Fitting a nanobody to a prodomain from Zetaproteobacteria

How can a binder cover exposed hydrophobic side chains while accommodating the charged ones beside them? That problem is posed by this site on a fervidolysin-like N-terminal prodomain domain-containing protein from unclassified Zetaproteobacteria, where leucine, isoleucine, methionine and phenylalanine lie among glutamates and arginines.

Target sequence, possibly one domain of the protein: MLSAGTSGKQFEANQLLVQFSADIPATKARAAIIAQGGRVVREIKAMQVYHVLLPVGNSLMDELERYRRIRGVIFAEASYRRPVRNSNVRE

Starting nanobody: DVQLVESGGGLVQPGGSLRLSCAASESISSRSPMAWYRQGPGEQRELVAVIIGGGSTYYADSVKGRFTISRDNAKNMVYLLMSNLRPEDTAVYYCNRLFGGPWGQGTQVTVSS

Backbone model:
């Protein structure tokens, strides 16, 4: 049980969902995400949709614009961000 | 707090149809991907259908051709039309943002003769 004095009000890092065109191989899609500093935590291969954790400190809006400009990206949108109680941010 | 309310489930015979509804208590951006999931007894929750901001839809292979996801952004509603139901579709159905937050209580669908 958490004490009241150490609320530790943190959220997961900013996150987005990005979809690549089907003609972009998955290896290239992942490489592009890594090149932006993102980390893929989940994916739906059939849709070429990736759930990406963003670097701490980066503006979500700036990141969305950057992802939307990547060749082959169909959409990029903000994803839900959970409050983090024990820093379990991995898949 | 979790403010997605699923409804429309029930008992139906094989081959039957049901329409599930998902009412969100807060506005959800019309561009946010929304999804339906289901969880059968003793099984893990699985993704069933997705609707993306542009209206594009995706379906799990097990339901493709039988289920249709749609949304009504003016009413802040997401729907799942289920046709030609089979016993293996028996599950609690949940809606959420794709890879999203807190789960609602879900709505039970039971397909049995």
């Amino acid at each position: 049980m958490l004490s009241a004095g150490t609320s530790g009000k943190q959220f997961e890092a900013n996150q987005l969902l990005v979809q690549f065109s089907a003609d972009i191989p998955a290896t290239k899609a992942r490489a592009a995400i890594i090149a932006q500093g993102g980390r893929v935590v989940r994916e739906i291969k059939a849709m070429q949709v990736y759930h990406v954790l963003l670097p701490v400190g980066n503006s979500l809006m700036d990141e969305l614009e950057r992802y939307r400009r990547i060749r082959g990206v169909i959409f990029a949108e903000a994803s839900y961000r959970r409050p983090v109680r024990n820093s379990n941010v991995r898949e | 707090d979790v403010q997605l309310v699923e409804s429309g489930g029930g008992l139906v015979q094989p081959g039957g149809s049901l329409r599930l509804s998902c009412a969100a208590s807060e506005s959800i951006s019309s561009r946010s991907p929304m999804a339906w999931y289901r969880q059968g007894p003793g099984e893990q929750r699985e993704l069933v259908a997705v609707i993306i901001g542009g209206g594009s839809t995706y379906y799990a292979d097990s339901v493709k051709g039988r289920f249709t996801i749609s949304r009504d952004n003016a009413k802040n509603m997401v729907y799942l039309l289920m046709s030609n139901l089979r016993p293996e579709d028996t599950a609690v159905y949940y809606c959420n943002r794709l890879f999203g937050g807190p789960w609602g209580q879900g709505t039970q669908v039971t397909v049995s003769s």

All structures and binding effects here come from a predictive model, not from laboratory measurement. Numbering runs sequentially along each chain, without an antibody scheme, and residues belong to the nanobody unless marked as the target's. Each variant is built from and compared with the reference, the best design so far.

Q: What happens with Phe99 to Trp and Gly101 to Glu, both in CDR3?

A: The pair is predicted to be neutral and is not kept. Trp99 retains phenylalanine's contacts with target Leu17, Arg42, Ile44 and His51 and adds target Glu43 and Val49, while Glu101 forms a salt bridge with target Arg81. However, the pose shifts and Leu98 leaves target Leu17, perhaps offsetting those gains.

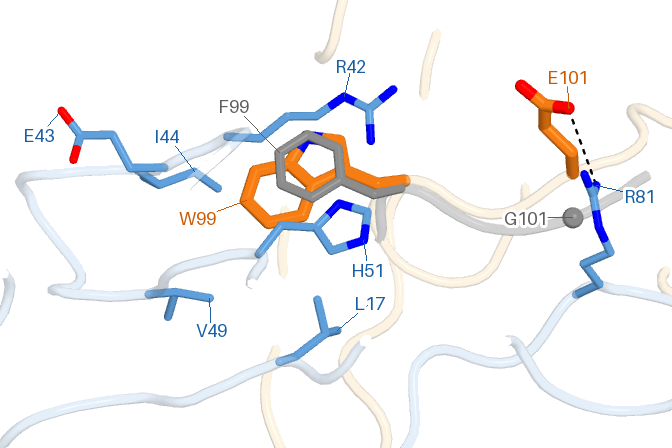
Phe99 to Trp and Gly101 to Glu near target Leu17, Ile44 and Arg81, with the old binder overlaid on the new pose (old side chains gray, new orange, target blue). The close-ups each come from a single predicted structure, whose polar contacts are dashed; the text goes by what most predictions agree on, which may be fewer bonds.

Q: And Ser32 to Pro in CDR1, with Gly101 to Glu?

A: Predicted binding is weaker. Ser32 has no stable contact in the reference and Gly101 only grazes target Tyr80. The variant cannot be placed reliably, so contacts offer no explanation.

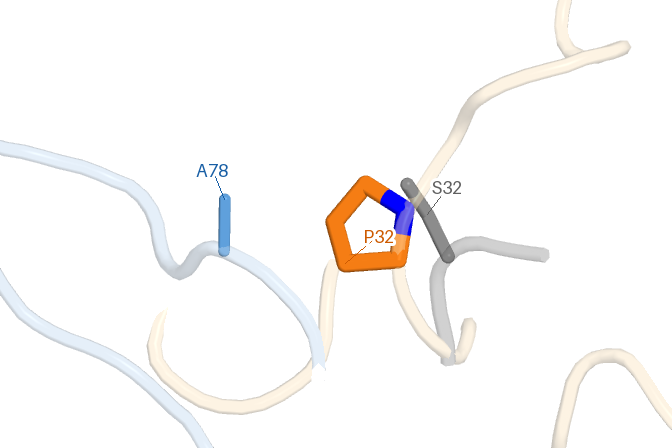
Ser32 to Pro near target Ala78, overlaid on the reference pose.

Q: What about Arg31 to Phe and Pro33 to Phe in CDR1, plus Phe99 to Trp?

A: The modelled interface improves, making this the reference. Where proline met target Leu17 and Phe75, Phe33 also reaches target Val18, Gln19, Val49 and Glu77. Position 31 loses its salt bridge to target Glu77, but in the shifted pose Ser32 and the Phe33 backbone hydrogen-bond to that glutamate. Trp99 again broadens its contacts. Fuller burial of the hydrophobic surface probably helps, though no edit can be credited alone.

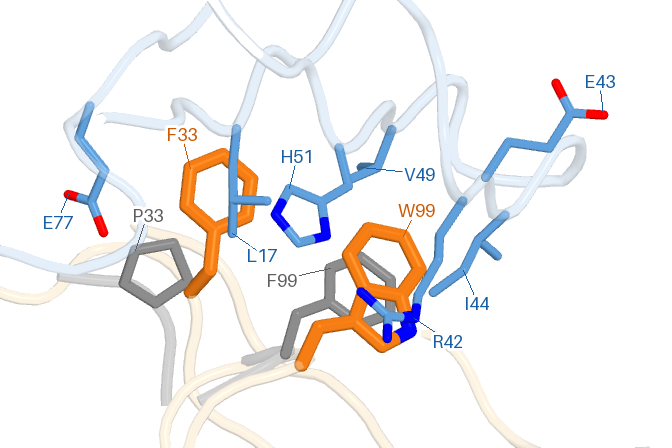
Pro33 to Phe and Phe99 to Trp with target Leu17, Ile44, Val49 and Glu77.

Q: How do Ile52 to Val and Ser56 to Asn fare in CDR2?

A: Predicted binding hardly changes, and the reference stands. Valine covers target Gln19, Met47 and Phe75 as isoleucine does, suggesting the extra carbon is dispensable. Asn56, like serine, only brushes target Gln19 and Met47.

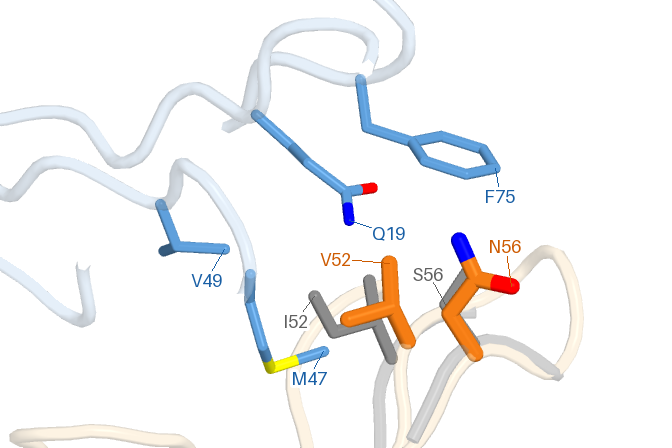
Ile52 to Val and Ser56 to Asn beside target Gln19, Met47 and Phe75.

Q: What follows from Ser32 to Lys, Phe33 to Arg and, in CDR2, Gly53 to Val?

A: The modelled interface deteriorates sharply, and no dependable pose emerges. In the reference, Ser32 bonds to target Glu77, Gly53 skims target Phe75, and Phe33 covers largely nonpolar surface. Burying arginine's charge there could be costly, although the other edits may contribute.

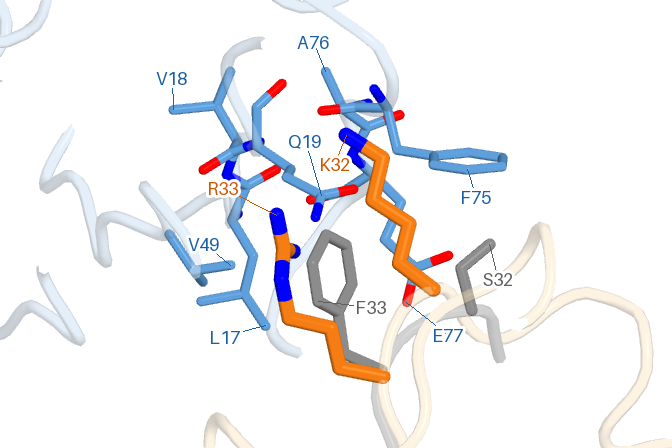
Phe33 to Arg and Ser32 to Lys, overlaid on the reference pose near target Leu17, Phe75 and Glu77.

Q: What if Phe33 to Lys joins Leu98 to Ile and Trp99 to Val?

A: This is predicted to diminish binding greatly, and the placement is uncertain. Both rings that cover target Leu17 and Val49 disappear, and the leucine against target Ile44 changes shape. A flexible charged chain and a small valine probably cannot replace that broad packing.

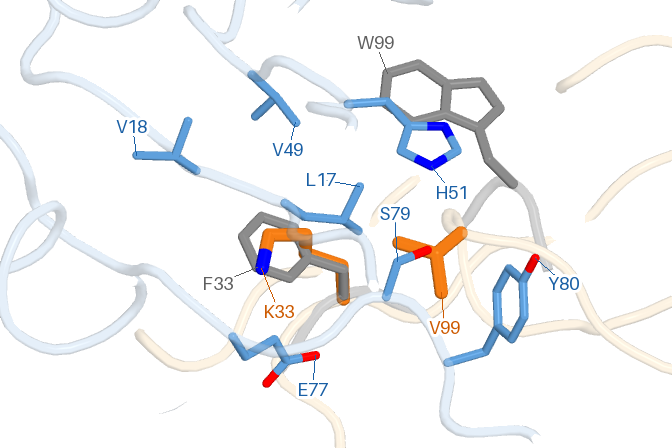
Phe33 to Lys and Trp99 to Val, overlaid on the reference pose near target Leu17, Val49 and His51.

Q: What do Val50 to Tyr and Gly54 to Phe do in CDR2?

A: The variant is far inferior by the score and lacks a trustworthy pose. Val50 rests against target Met47 in the reference, and Gly54 lies at the edge of target Phe75. Bulky rings may not fit there.

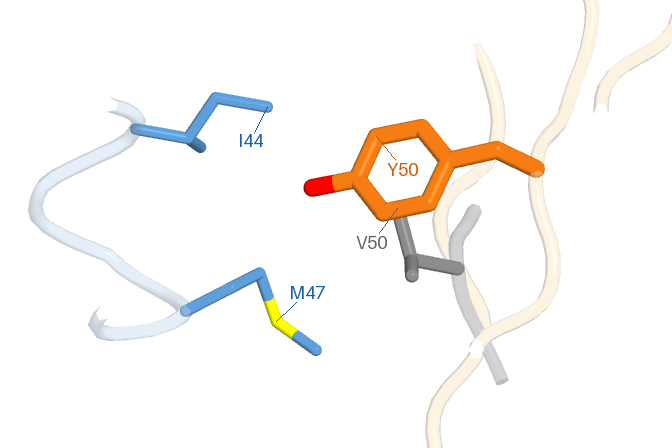
Val50 to Tyr with target Ile44 and Met47.

Q: How about Ser32 to Lys with Val50 to Gly?

A: Predicted binding weakens. Lys32 lies against target Phe75 and keeps the backbone hydrogen bond to target Glu77, but serine's side-chain bond is gone. Gly50 no longer contacts target Met47, and Tyr58 loses target Ala46. Removing valine plausibly leaves a hydrophobic gap.

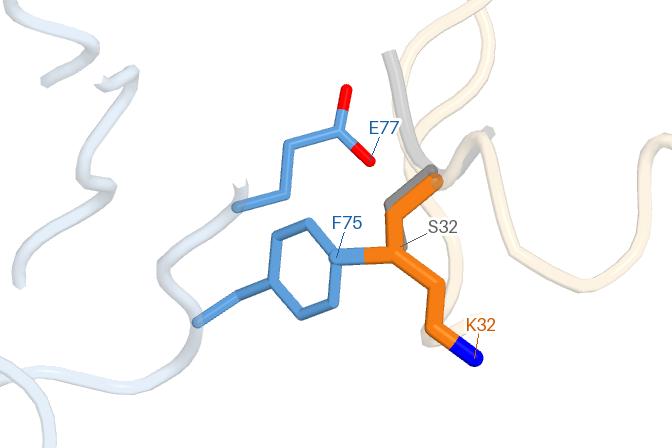
Ser32 to Lys beside target Phe75 and Glu77.

Q: And Val50 to His with Arg97 to Asn in CDR3?

A: The pair is predicted to be strongly deleterious, with no credible pose. A polar ring replaces the valine against target Met47, and a shorter residue replaces the arginine that contacts target Tyr80 and hydrogen-bonds to the backbone of target Ala78. Either could matter.

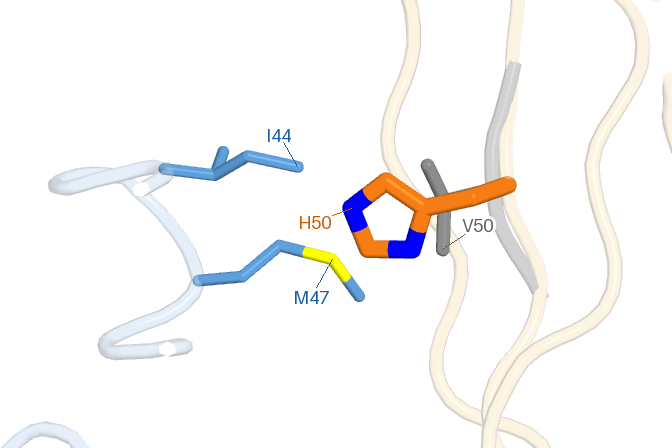
Val50 to His near target Ile44 and Met47, overlaid on the reference pose.

Q: What comes of Ile28 to Leu in CDR1, with Gly101 to Glu?

A: Predicted binding is stronger, and both edits enter the reference. Position 28 makes no lasting contact either way, and Glu101 merely grazes target Arg82 where glycine had no steady partner. An acid may suit this arginine-rich target loop, but the contacts do not explain the gain.

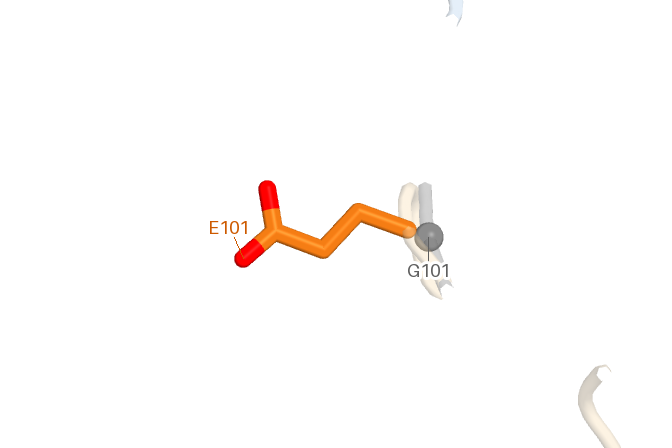
Gly101 to Glu, with the old binder overlaid on the new pose and no target residue close enough to draw.

Q: What about Arg97 to Ile and Leu98 to Arg?

A: The modelled interface deteriorates badly. Ile97 loses arginine's light touch on target Tyr80, and Arg98 turns to that tyrosine, abandoning target Ile44. The shifted pose creates some contacts, but Phe33 loses target Leu17 and Val18, and Ser32 its backbone bond to target Glu77. The damage seems to spread beyond CDR3.

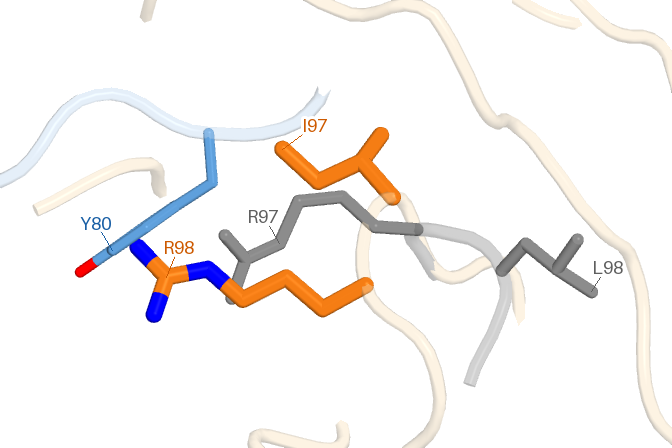
Leu98 to Arg and Arg97 to Ile near target Tyr80, with the old binder overlaid on the new pose.

Q: How does Ser32 to Pro fare alongside Ile52 to Val?

A: The predicted effect is neutral, so neither is adopted. Pro32 trades serine's hydrogen bonds to target Glu77 for packing against that residue and target Phe75, while Val52 keeps isoleucine's partners. As the pose adjusts, Arg97 forms a salt bridge with target Glu77, possibly compensating.

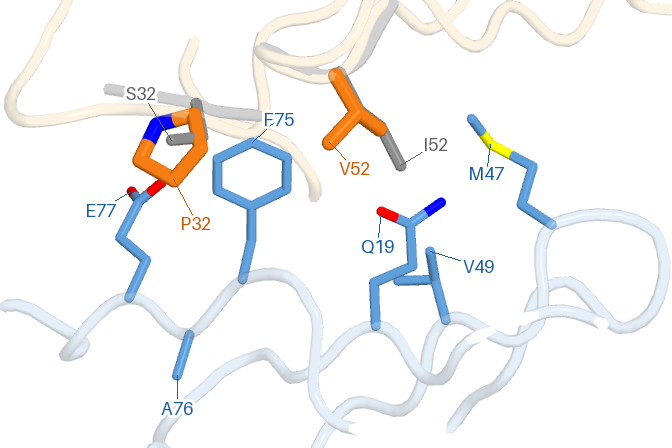
Ile52 to Val and Ser32 to Pro with target Gln19, Met47, Phe75 and Glu77.

Q: What happens with Ser32 to Gly and Trp99 to Phe?

A: The variant is inferior by the score. Gly32 retains only the backbone bond to target Glu77, Phe99 gives up target Glu43 and Val49, and Phe33 slips off target Val18. Arg97 gains a bond to the backbone of target Ala78, apparently too little to repay those losses.

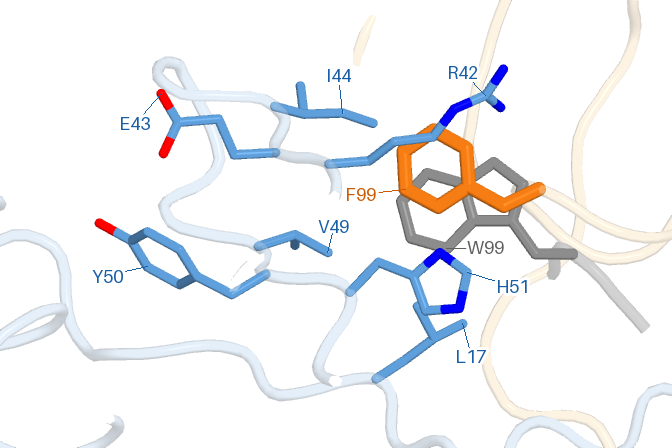
Trp99 to Phe among target Leu17, Glu43, Ile44, Val49 and His51.

Q: And Ser32 to Leu, Thr57 to Gly in CDR2, and Trp99 to Val?

A: Predicted binding is much weaker, and the pose is unresolved. The edits remove serine's hydroxyl beside target Glu77, threonine's slight contact with target Met47 and tryptophan's broad ring. Both Val99 variants so far fare poorly, which suggests a need for bulk without isolating it.

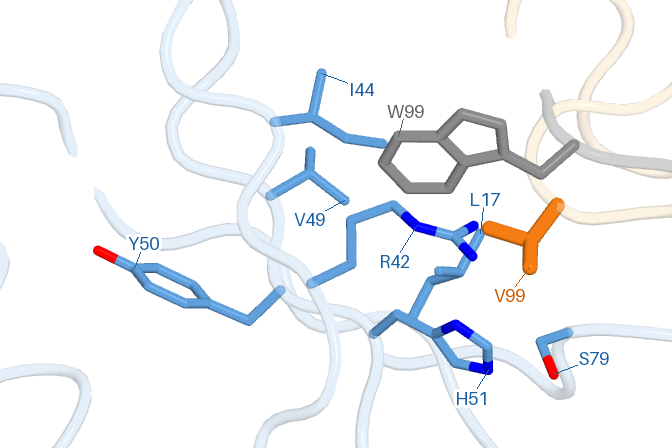
Trp99 to Val with target Leu17, Ile44, Val49 and His51.

Q: What results from Gly53 to Glu and Ser56 to Tyr?

A: These edits are predicted to diminish binding substantially. Tyr56 reaches target Ile74 and Phe75, leaving serine's place near target Gln19 and Met47, and Phe33 loses target Val18. Glu53, like glycine, just skims target Phe75. Any side chain at 53 might strain the loop, but contacts leave the cause unclear.

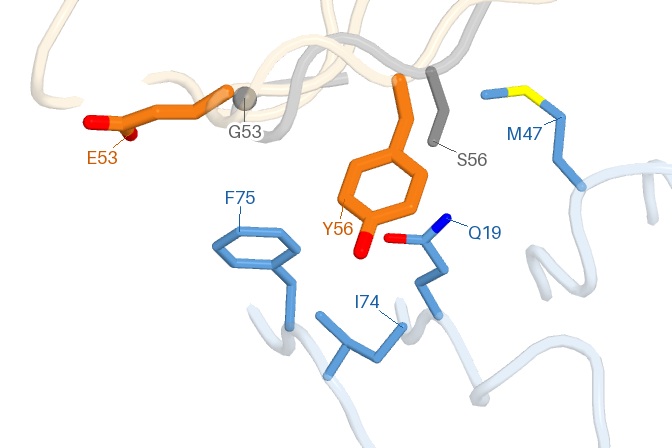
Ser56 to Tyr and Gly53 to Glu near target Met47, Ile74 and Phe75.

Q: How do Gly54 to Ser, Ser56 to Thr and Tyr58 to Ser act together in CDR2?

A: The modelled interface deteriorates markedly. In a shifted pose, Ser54 and Thr56 make firmer contact with target Phe75 and Met47, respectively. However, Tyr58 spans target Ile44, Ala46 and Met47, whereas serine reaches only the methionine. Uncovering that nonpolar patch is a likely cost.

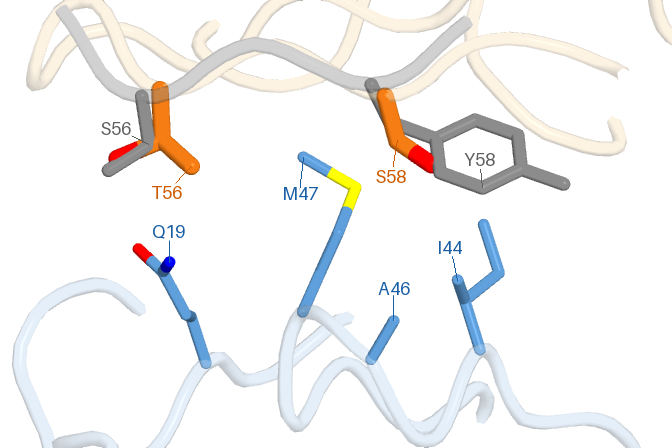
Tyr58 to Ser and Ser56 to Thr with target Ile44, Ala46 and Met47.

Q: What about Phe33 to Trp with Tyr58 to Thr?

A: Predicted binding is far weaker. Trp33 hydrogen-bonds to target Glu77 but loses target Val18 and Gln19, and the pose moves, breaking the backbone bond from Ser32 to that glutamate. Thr58 keeps only target Met47. Tryptophan may be too large here, and threonine too small.

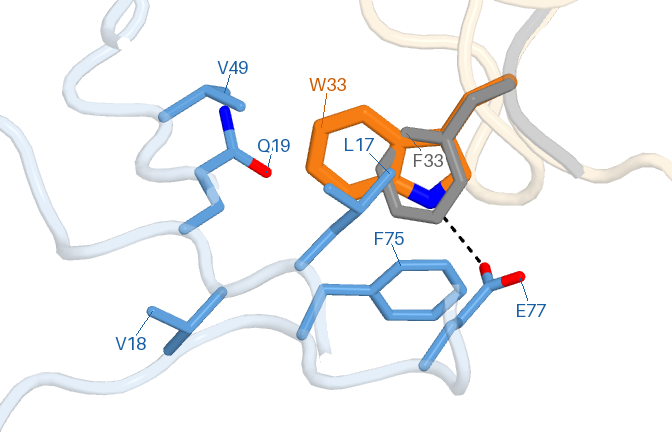
Phe33 to Trp near target Val18, Gln19 and Glu77, with the old binder overlaid on the new pose.

Q: What do Ile52 to Val and Gly55 to Asp do in CDR2?

A: They are predicted to boost binding and are carried forward. Val52 preserves contact with target Gln19, Met47 and Phe75. Position 55 has no steady partner before or after, yet Ser56 gains a hydrogen bond to target Gln19. Because the earlier Val52 variants are neutral, Asp55 may help by shaping the loop, though it is never tried alone.

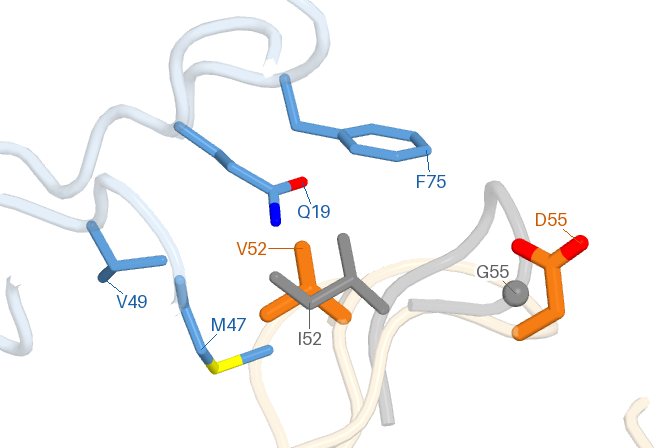
Ile52 to Val and Gly55 to Asp with target Gln19, Met47 and Phe75.

This variant is the best overall, with a confidently modelled interface and far stronger predicted binding than the start. It carries Leu28, Phe31, Phe33, Val52, Asp55, Trp99 and Glu101.

Final sequence: DVQLVESGGGLVQPGGSLRLSCAASESLSSFSFMAWYRQGPGEQRELVAVIVGGDSTYYADSVKGRFTISRDNAKNMVYLLMSNLRPEDTAVYYCNRLWGEPWGQGTQVTVSS

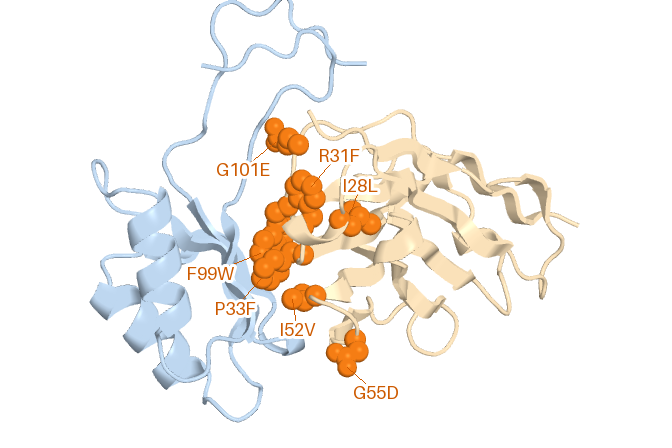
The whole final complex, with the target pale blue, the binder pale orange and side chains that differ from the start as orange spheres.

For this target, the predictions favor broad aromatic cover: Phe33 over target Leu17, Val49 and Phe75, Trp99 across target Leu17, Ile44 and His51, and Tyr58 along target Ile44, Ala46 and Met47. Modest aliphatic side chains complete the packing, with Val50 and Val52 against target Met47 and Leu98 against target Ile44. Hydrogen bonds join the backbone at 32 and 33 to target Glu77, Ser56 to target Gln19, and Arg97 to the backbone of target Tyr80.

The predictions disfavor charge or extra bulk at 33, smaller residues at 58 and 99, a ring or glycine at 50, and replacing Gly53, Gly54, Arg97 or Leu98. Since every variant combines edits, these preferences for individual positions remain inferences.